# Mutating an antibody Fv against a Bacteroides DUF3791 protein

The target was a DUF3791 domain-containing protein from Bacteroides, or possibly one domain of it: MEELMKGMSLNAAKIELMVFVIDEFAKLHGLKYKQAYSYLDFHGGLAFLEKHYDVEHTLSFNEILSDVSQVCINRGGMIQ

The starting binder was an antibody Fv: VH: EVQLQQSGPELVKPGASVKVSCKASGYDFDNYAVYWVKQNHGESLEWIAYIIPVLDRTFYNQKFQGKATVTLDKSSSTAFMHLNSLTSEDSAVYYCARRDDGAFFWGQGTLVTVSA VL: QAVVTQESALTTSPGETVTLTCRSSTGAVADGYNVNWVQEKPDHLFSGLIGVDNDRGPGVPARFSGSLTGDKAVLTITGAQTEDEAIYFCALQDGRNLVFGGGTKLTVL

Backbone model:
């Protein structure tokens, strides 16, 4: 993930991470992309990625998905 | 208004422990990481650790692993840093700071003096 | 780990434009969104000045601006004031680590 973001602007890098996480969350939970986006956005998972990008992009994909999923659960989400 | 209010100065003996508190107000405590920073006598700054409150997840500067333990109490919007096995090299001013994309908000600092 | 280098001291006069620089030993101050500027006034009074996207902190005068080029971050004070006499630190996020420069002591005569 970090190498794919190299050379991009920070804002573009944050968007690329968000898109990647939405795709992987959708795959993991059998959701369409739009369903995963709406869930992650509504429960604060995407805002979390934006605010904590500096650390999160250095973690493994499994760690990132786990962190985002846990943020959403802590904020009223039901998908585990 | 954003505030980070730290506990008062500590004068302790070598080998003792100290717990510094950092009470946050004026914002949603869960939304921002809290950093701990050491200012040495020569005025250099060192990052110690940070905590992500919504996850209760911590990351440590390897130099401070075993020395510092960072925790939080969400009900009081307070972060804590515990320093153990103190030596004179630990005498410093310690800060908490809220990390934001815009700018850091700093606490007022806590002087820790380790004196034999 | 990156070593972050700043000028040790600079002198300017009220009304002048002064630039402070911050360099990484790795040369990777890439797109600059990972650099913060912090002001220390006497008695350990720390204030955040500039954030990742050159966002000024609350109450920070418009004369402070940040920019990035390659391996260098720059803090510019356009029209320095006597109250700007302080120590200025840059902080670079290097993965999970936050690395501070040594600080620049700015004197305004």

Binder residues are marked HC (heavy chain) or LC (light chain), and unmarked residues belong to the target. Numbering runs sequentially along each chain. All structures and outcomes here were computed from a model, and none was verified by measurement.

The site was mostly helical, mixing nonpolar patches with charged side chains. At the start, HC Val54 and HC Leu55 covered Phe48 and Val71, while LC Tyr33 and LC Val52 rested against Leu10. Salt bridges joined HC Arg57 to Glu63 and Asp67, HC Arg99 to Asp54, and HC Asp101 to Lys14.

Each round was built on and compared with the template, meaning the best design so far.

## Round 1: HC Asn31→Phe

HC Asn31→Phe raised predicted affinity. The CDR-H1 asparagine had hydrogen-bonded to Arg75, whereas phenylalanine lay against that residue and made a backbone hydrogen bond to His52. An aromatic ring can cover arginine's flat guanidinium group and aliphatic stem, which may explain the gain. Among other changes, HC Asp30 gained a salt bridge to Arg75 and HC Arg57 lost its bridge to Glu63. This variant became the template.

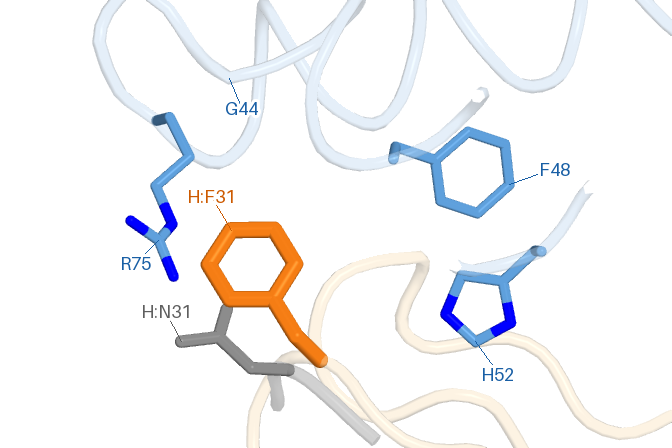
HC Asn31→Phe, with the old side chain gray, the new one orange, and target Gly44, Phe48, His52 and Arg75 blue. Here and below, any dashes link polar atoms that lie close in one sampled model; the text follows the consensus of the predictions, so the two can differ.

## Round 2: HC Asp100→Glu

The HC Asp100→Glu variant was predicted to bind less tightly than the template and was dropped. The CDR-H3 aspartate had rested against Lys51, but glutamate found no lasting contact. Since the charge was unchanged, the extra methylene probably spoiled the fit.

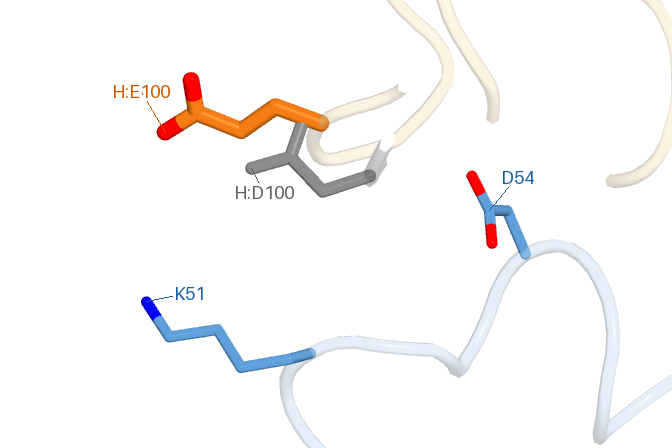
HC Asp100→Glu with target Lys51 and Asp54.

## Round 3: HC Asp30→Lys + HC Asp101→Phe + LC Val52→Phe

In the model, this combination fell far short of the template and was discarded. HC Asp30 had paired with Arg75 and HC Asp101 with Lys14, while LC Val52 touched Asp54. The variant could not be placed reliably, so its contacts were unknown. Repulsion between the new lysine and Arg75 was plausible, but no mutation could be singled out.

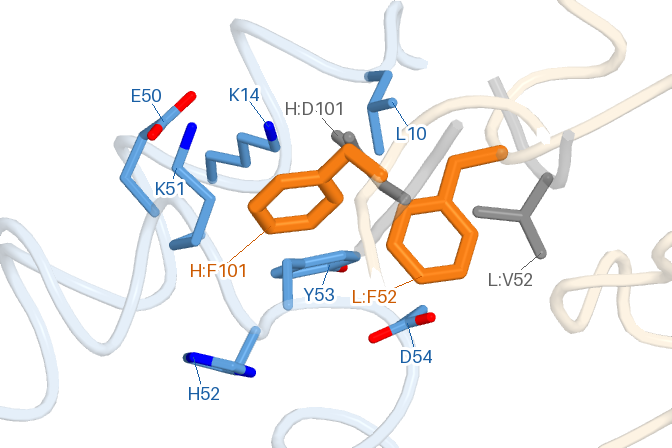
HC Asp101→Phe and LC Val52→Phe laid onto the template's pose, with target residues including Leu10, Lys14, Lys51 and Asp54.

## Round 4: HC Tyr32→Asn + HC Arg99→Leu + HC Asp100→Glu

These mutations lowered predicted affinity sharply, and the template stayed. HC Asn32 preserved the tyrosine's hydrogen bond and packing with Lys51. HC Leu99, however, could not replace the arginine's salt bridge to Asp54, and both it and HC Glu100 only grazed Lys51. The pose shifted, and HC Asp101 lost its bridge to Lys14. Disrupted charge pairing in CDR-H3 probably compounded the glutamate penalty seen in round 2.

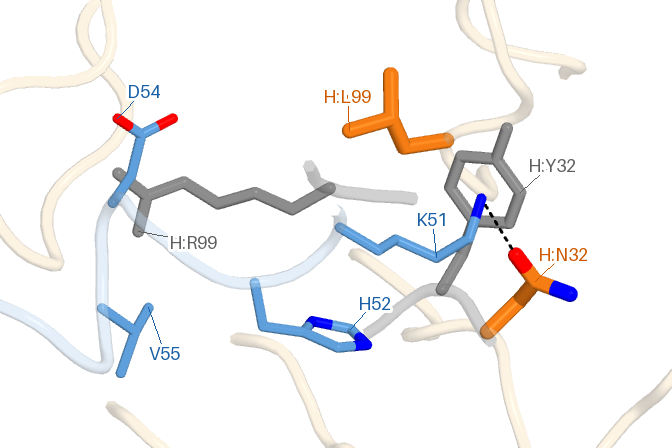
HC Tyr32→Asn and HC Arg99→Leu with target Lys51, His52, Asp54 and Val55.

## Round 5: HC Asp101→Tyr

The HC Asp101→Tyr complex was computed to be weaker than the template's, so the mutation was not kept. The CDR-H3 tyrosine still touched Asp54, but it replaced the salt bridge to Lys14 with packing and a hydrogen bond. A neutral ring facing that lysine apparently did not repay the lost charge pair.

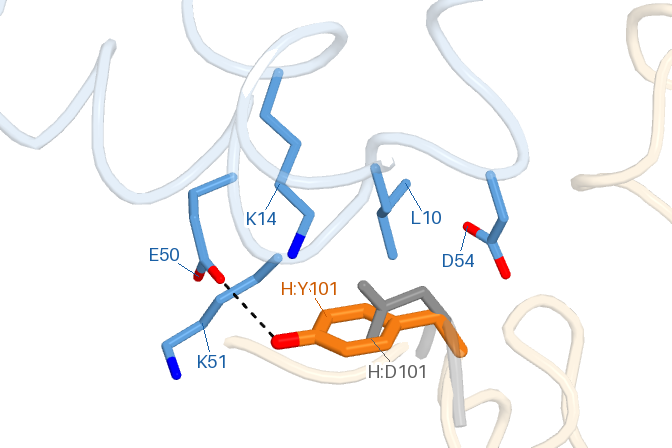
HC Asp101→Tyr with target Leu10, Lys14, Glu50, Lys51 and Asp54.

## Round 6: LC Arg96→Asn

With LC Arg96→Asn, the modelled binder greatly underperformed the template and was set aside. From CDR-L3, arginine had lain along Leu59 and formed salt bridges with Glu56, Glu63 and Asp67. The short, neutral asparagine merely brushed Val55 and Leu59. This acidic patch appeared to need a long, positively charged partner.

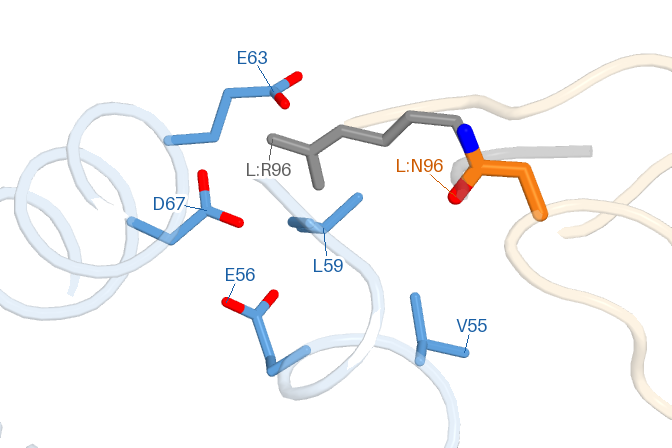
LC Arg96→Asn with target Val55, Glu56, Leu59, Glu63 and Asp67.

## Round 7: HC Asp30→Asn + HC Phe31→Arg + HC Tyr32→Phe

Rewriting this stretch of CDR-H1 cut predicted affinity steeply, leaving the template in place. The original residues had engaged Arg75, His52 and Lys51, and no dependable pose emerged for their replacements. Removing an acid and adding an arginine near Arg75 may have been unfavorable, although the effects could not be separated.

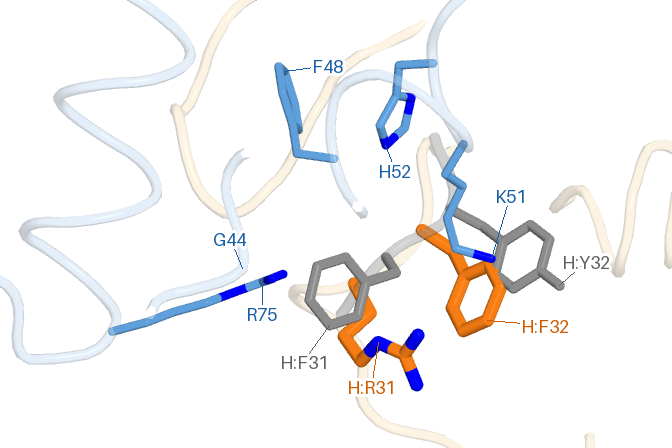
HC Phe31→Arg and HC Tyr32→Phe with target Gly44, Phe48, Lys51, His52 and Arg75.

## Round 8: HC Asp101→Lys + LC Asp31→Leu + LC Gly95→Ala

This variant was expected to bind far less tightly than the template and was rejected. Previously, HC Asp101 had paired with Lys14, LC Asp31 had hydrogen-bonded to His57, and LC Gly95 had made a backbone hydrogen bond to Thr58. The new pose was too uncertain to read, so repulsion between HC Lys101 and Lys14 was only one possible cause.

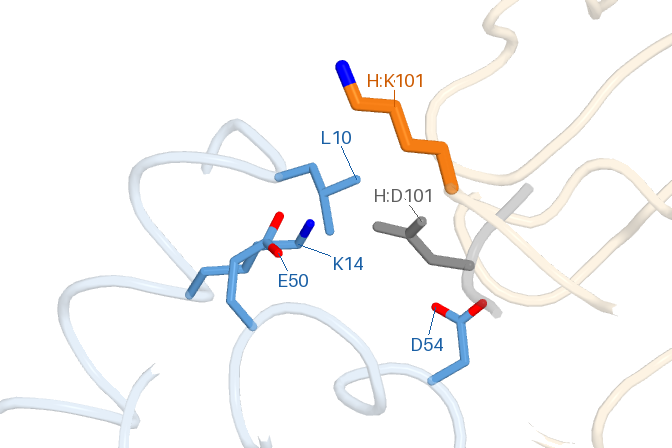
HC Asp101→Lys with target Leu10, Lys14, Glu50 and Asp54.

## Round 9: HC Val54→Arg + HC Asp100→Phe + LC Asn34→His

When modelled, this binder did much worse than the template and was not retained. HC Val54 in CDR-H2 had nestled against Val71 and Arg75, HC Asp100 had met Lys51, and LC Asn34 had scarcely reached His57. No trustworthy pose was found. A large cation may have been poorly suited to the valine's place beside Arg75.

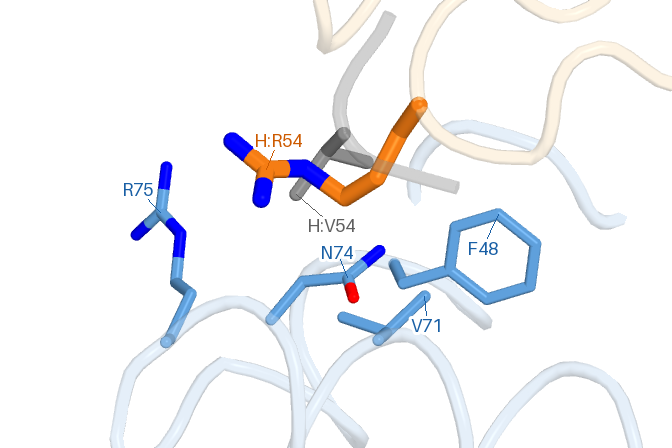
HC Val54→Arg with target Phe48, Val71, Asn74 and Arg75.

## Round 10: LC Tyr33→Ser

LC Tyr33→Ser lowered predicted affinity, so the tyrosine stayed. Its ring in CDR-L1 had covered Leu10, Ala13 and Tyr53, and it had hydrogen-bonded to the Met8 backbone. Serine made no persistent contact, and the pose shifted. It was probably too small to reach this largely nonpolar surface.

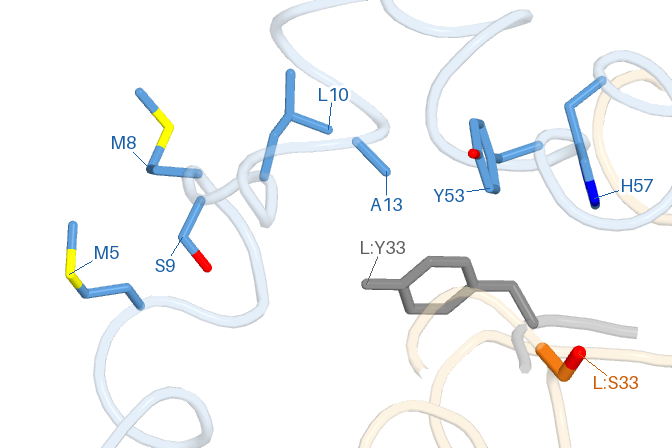
LC Tyr33→Ser with target residues including Met8, Leu10, Ala13 and Tyr53.

## Round 11: HC Tyr32→Asn + HC Arg57→Gln + LC Val29→Ile

This variant was predicted to bind more tightly than the template and replaced it. HC Asn32 gave up the tyrosine's hold on Lys51 and only skimmed His52. HC Gln57 lost the arginine's salt bridge to Asp67, and LC position 29 had no stable target contact before or after. Elsewhere, HC Arg99 gained packing against Asp54, and HC Asp100 now formed a salt bridge with Lys51. The mutated residues' own contacts did not explain the gain, which may have been indirect.

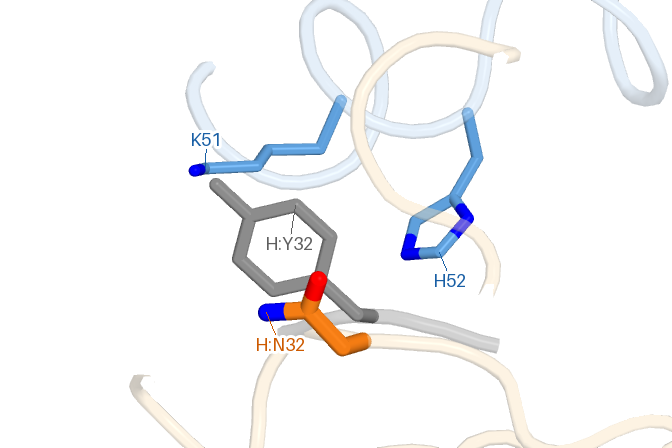
HC Tyr32→Asn with target Lys51 and His52.

## Round 12: HC Asp30→Asn + HC Asp100→Arg + LC Arg96→Gly

The calculation put this binder far behind the new template, and it was discarded. Each mutation removed a salt-bridging side chain: HC Asp30 had paired with Arg75, HC Asp100 with Lys51, and LC Arg96 with Glu56 and Asp67. The variant had no reliable pose, but round 6 suggested that losing LC Arg96 contributed.

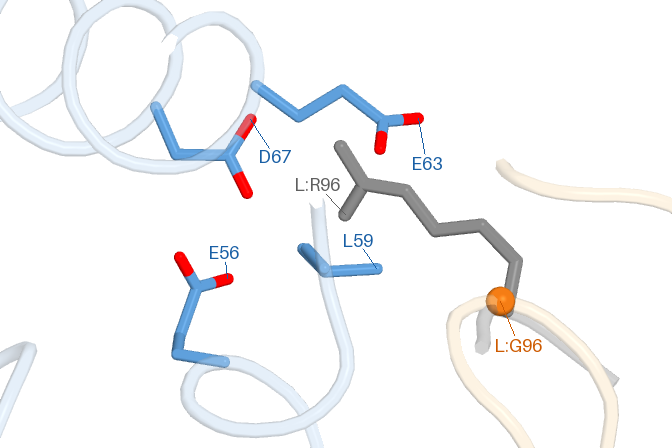
LC Arg96→Gly laid onto the template's pose, with target Glu56, Leu59, Glu63 and Asp67.

## Round 13: HC Val54→Arg + HC Asp100→Phe + HC Gly102→Met

Together, these mutations greatly reduced predicted affinity and were dropped. They replaced the valine against Val71 and Arg75, the aspartate paired with Lys51, and a glycine at the fringe of Lys51 and Asp54. The new contacts could not be established. Round 9 shared the first two mutations and the outcome, casting suspicion on that pair without isolating either.

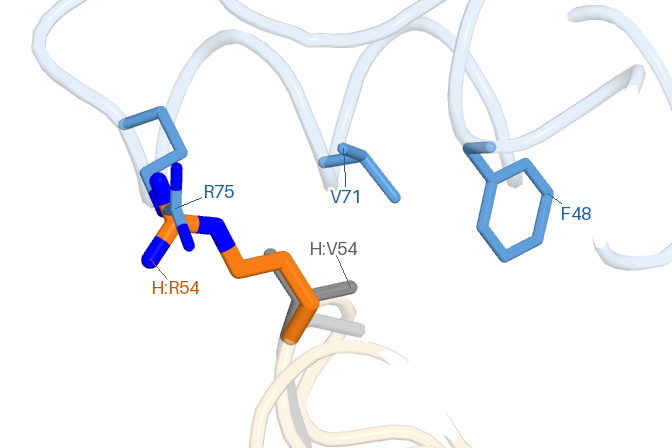
HC Val54→Arg laid onto the template's pose, with target Phe48, Val71 and Arg75.

## Round 14: HC Phe31→Leu + HC Asp100→Phe + LC Asp31→Lys

The modelled complex bound less tightly than the template, which was retained. HC Leu31 kept the backbone hydrogen bond to His52 but leaned on Lys51, leaving the ring's place against Gly44, Ala47, Phe48 and Arg75. HC Phe100 lost the salt bridge to Lys51, while LC Lys31 lost the hydrogen bond to His57 and hardly reached Glu2. Any of these losses could have mattered.

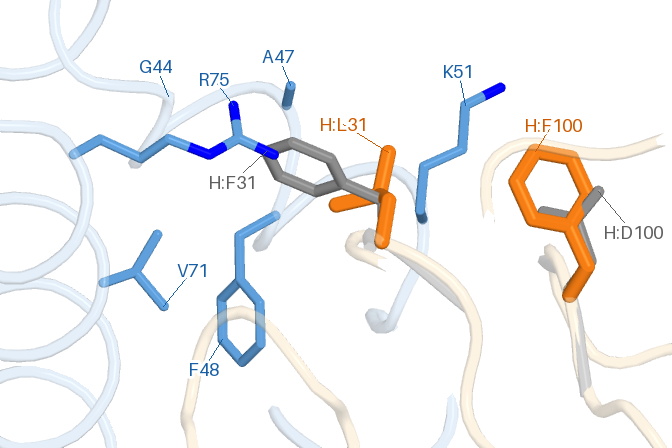
HC Phe31→Leu and HC Asp100→Phe with target Gly44, Ala47, Phe48, Lys51, Val71 and Arg75.

## Round 15: HC Asp56→Thr + HC Asp101→Phe + LC Asp53→Arg

This binder was predicted to outperform the template, and all three mutations were carried forward. HC Phe101 traded the Lys14 salt bridge for packing against Glu50 and Lys51, keeping its main-chain hydrogen bond to the Lys51 backbone. In CDR-L2, LC Arg53 touched Ala13 as well as the aspartate's partner, Leu10. HC position 56 remained only marginally in touch with Asn74.

Broader packing and the removal of an acid near Glu50 may have helped, and the ring met different partners from the tyrosine of round 5. However, the same phenylalanine was part of the losing combination in round 3, so credit belonged to the set.

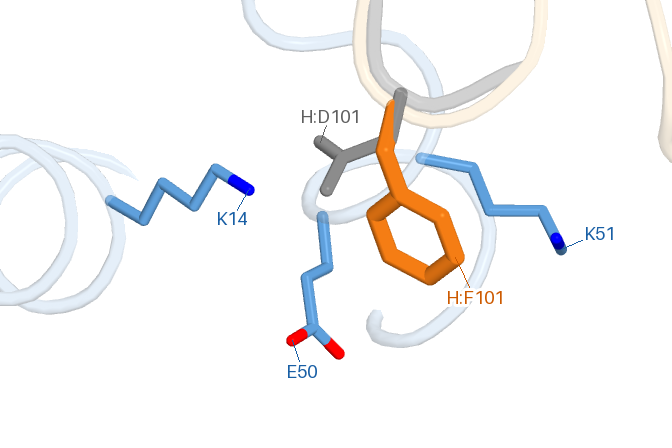
HC Asp101→Phe with target Lys14, Glu50 and Lys51.

## Round 16: HC Phe31→Pro + HC Leu55→Asn + LC Gly95→Gln

These mutations caused a large fall in predicted affinity and were not kept. The Fv adopted a different pose, in which HC Pro31 only glanced off Ser60 and HC Asn55 had no consistent partner. LC Gln95 met Leu10 and Asp54, whereas the glycine had bonded to Thr58. HC Phe31 and HC Leu55 had both covered Phe48 and Val71, so losing that hydrophobic contact may have dislodged the binder.

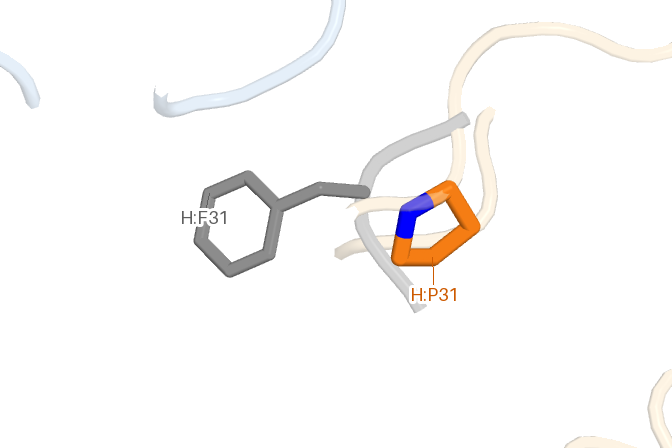
HC Phe31→Pro, with the old binder laid onto the new pose and no target residue near enough to draw.

## The resulting design

The best design came from round 15 and was predicted to bind far better than the starting Fv. It carried HC Asn31→Phe + HC Tyr32→Asn + HC Asp56→Thr + HC Arg57→Gln + HC Asp101→Phe + LC Val29→Ile + LC Asp53→Arg, and its interface was modelled with confidence.

Final sequence: VH: EVQLQQSGPELVKPGASVKVSCKASGYDFDFNAVYWVKQNHGESLEWIAYIIPVLTQTFYNQKFQGKATVTLDKSSSTAFMHLNSLTSEDSAVYYCARRDFGAFFWGQGTLVTVSA VL: QAVVTQESALTTSPGETVTLTCRSSTGAIADGYNVNWVQEKPDHLFSGLIGVRNDRGPGVPARFSGSLTGDKAVLTITGAQTEDEAIYFCALQDGRNLVFGGGTKLTVL

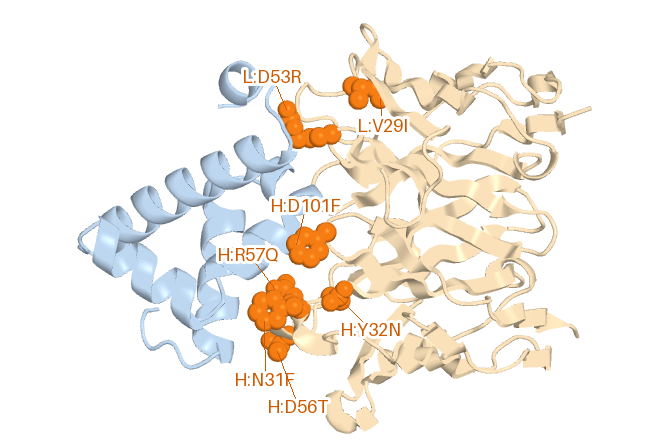
The final complex, with the target pale blue, the binder pale orange, and side chains that differ from the start as orange spheres.

## What this target wanted from a binder

The predictions favored nonpolar cover over Phe48 and Val71, supplied by aromatic HC Phe31 and aliphatic HC Ile52, HC Val54 and HC Leu55. Around that patch, they favored matched charges: LC Arg96 against Glu63 and Asp67, HC Arg99 against Asp54, HC Asp30 against Arg75, and the short HC Asp100 against Lys51. Single mutations directly supported HC Phe31, HC Asp100, LC Arg96 and LC Tyr33. The packing by HC Phe101 and LC Arg53 was favored only within a combination.

The predictions argued against removing LC Arg96, lengthening HC Asp100 or shrinking LC Tyr33. Less directly, they warned against putting charged or polar residues on the hydrophobic patch, or positive charge beside Arg75, Lys51 and Lys14. Not every salt bridge needed saving, since those of HC Arg57 and HC Asp101 were given up in designs with better predicted binding.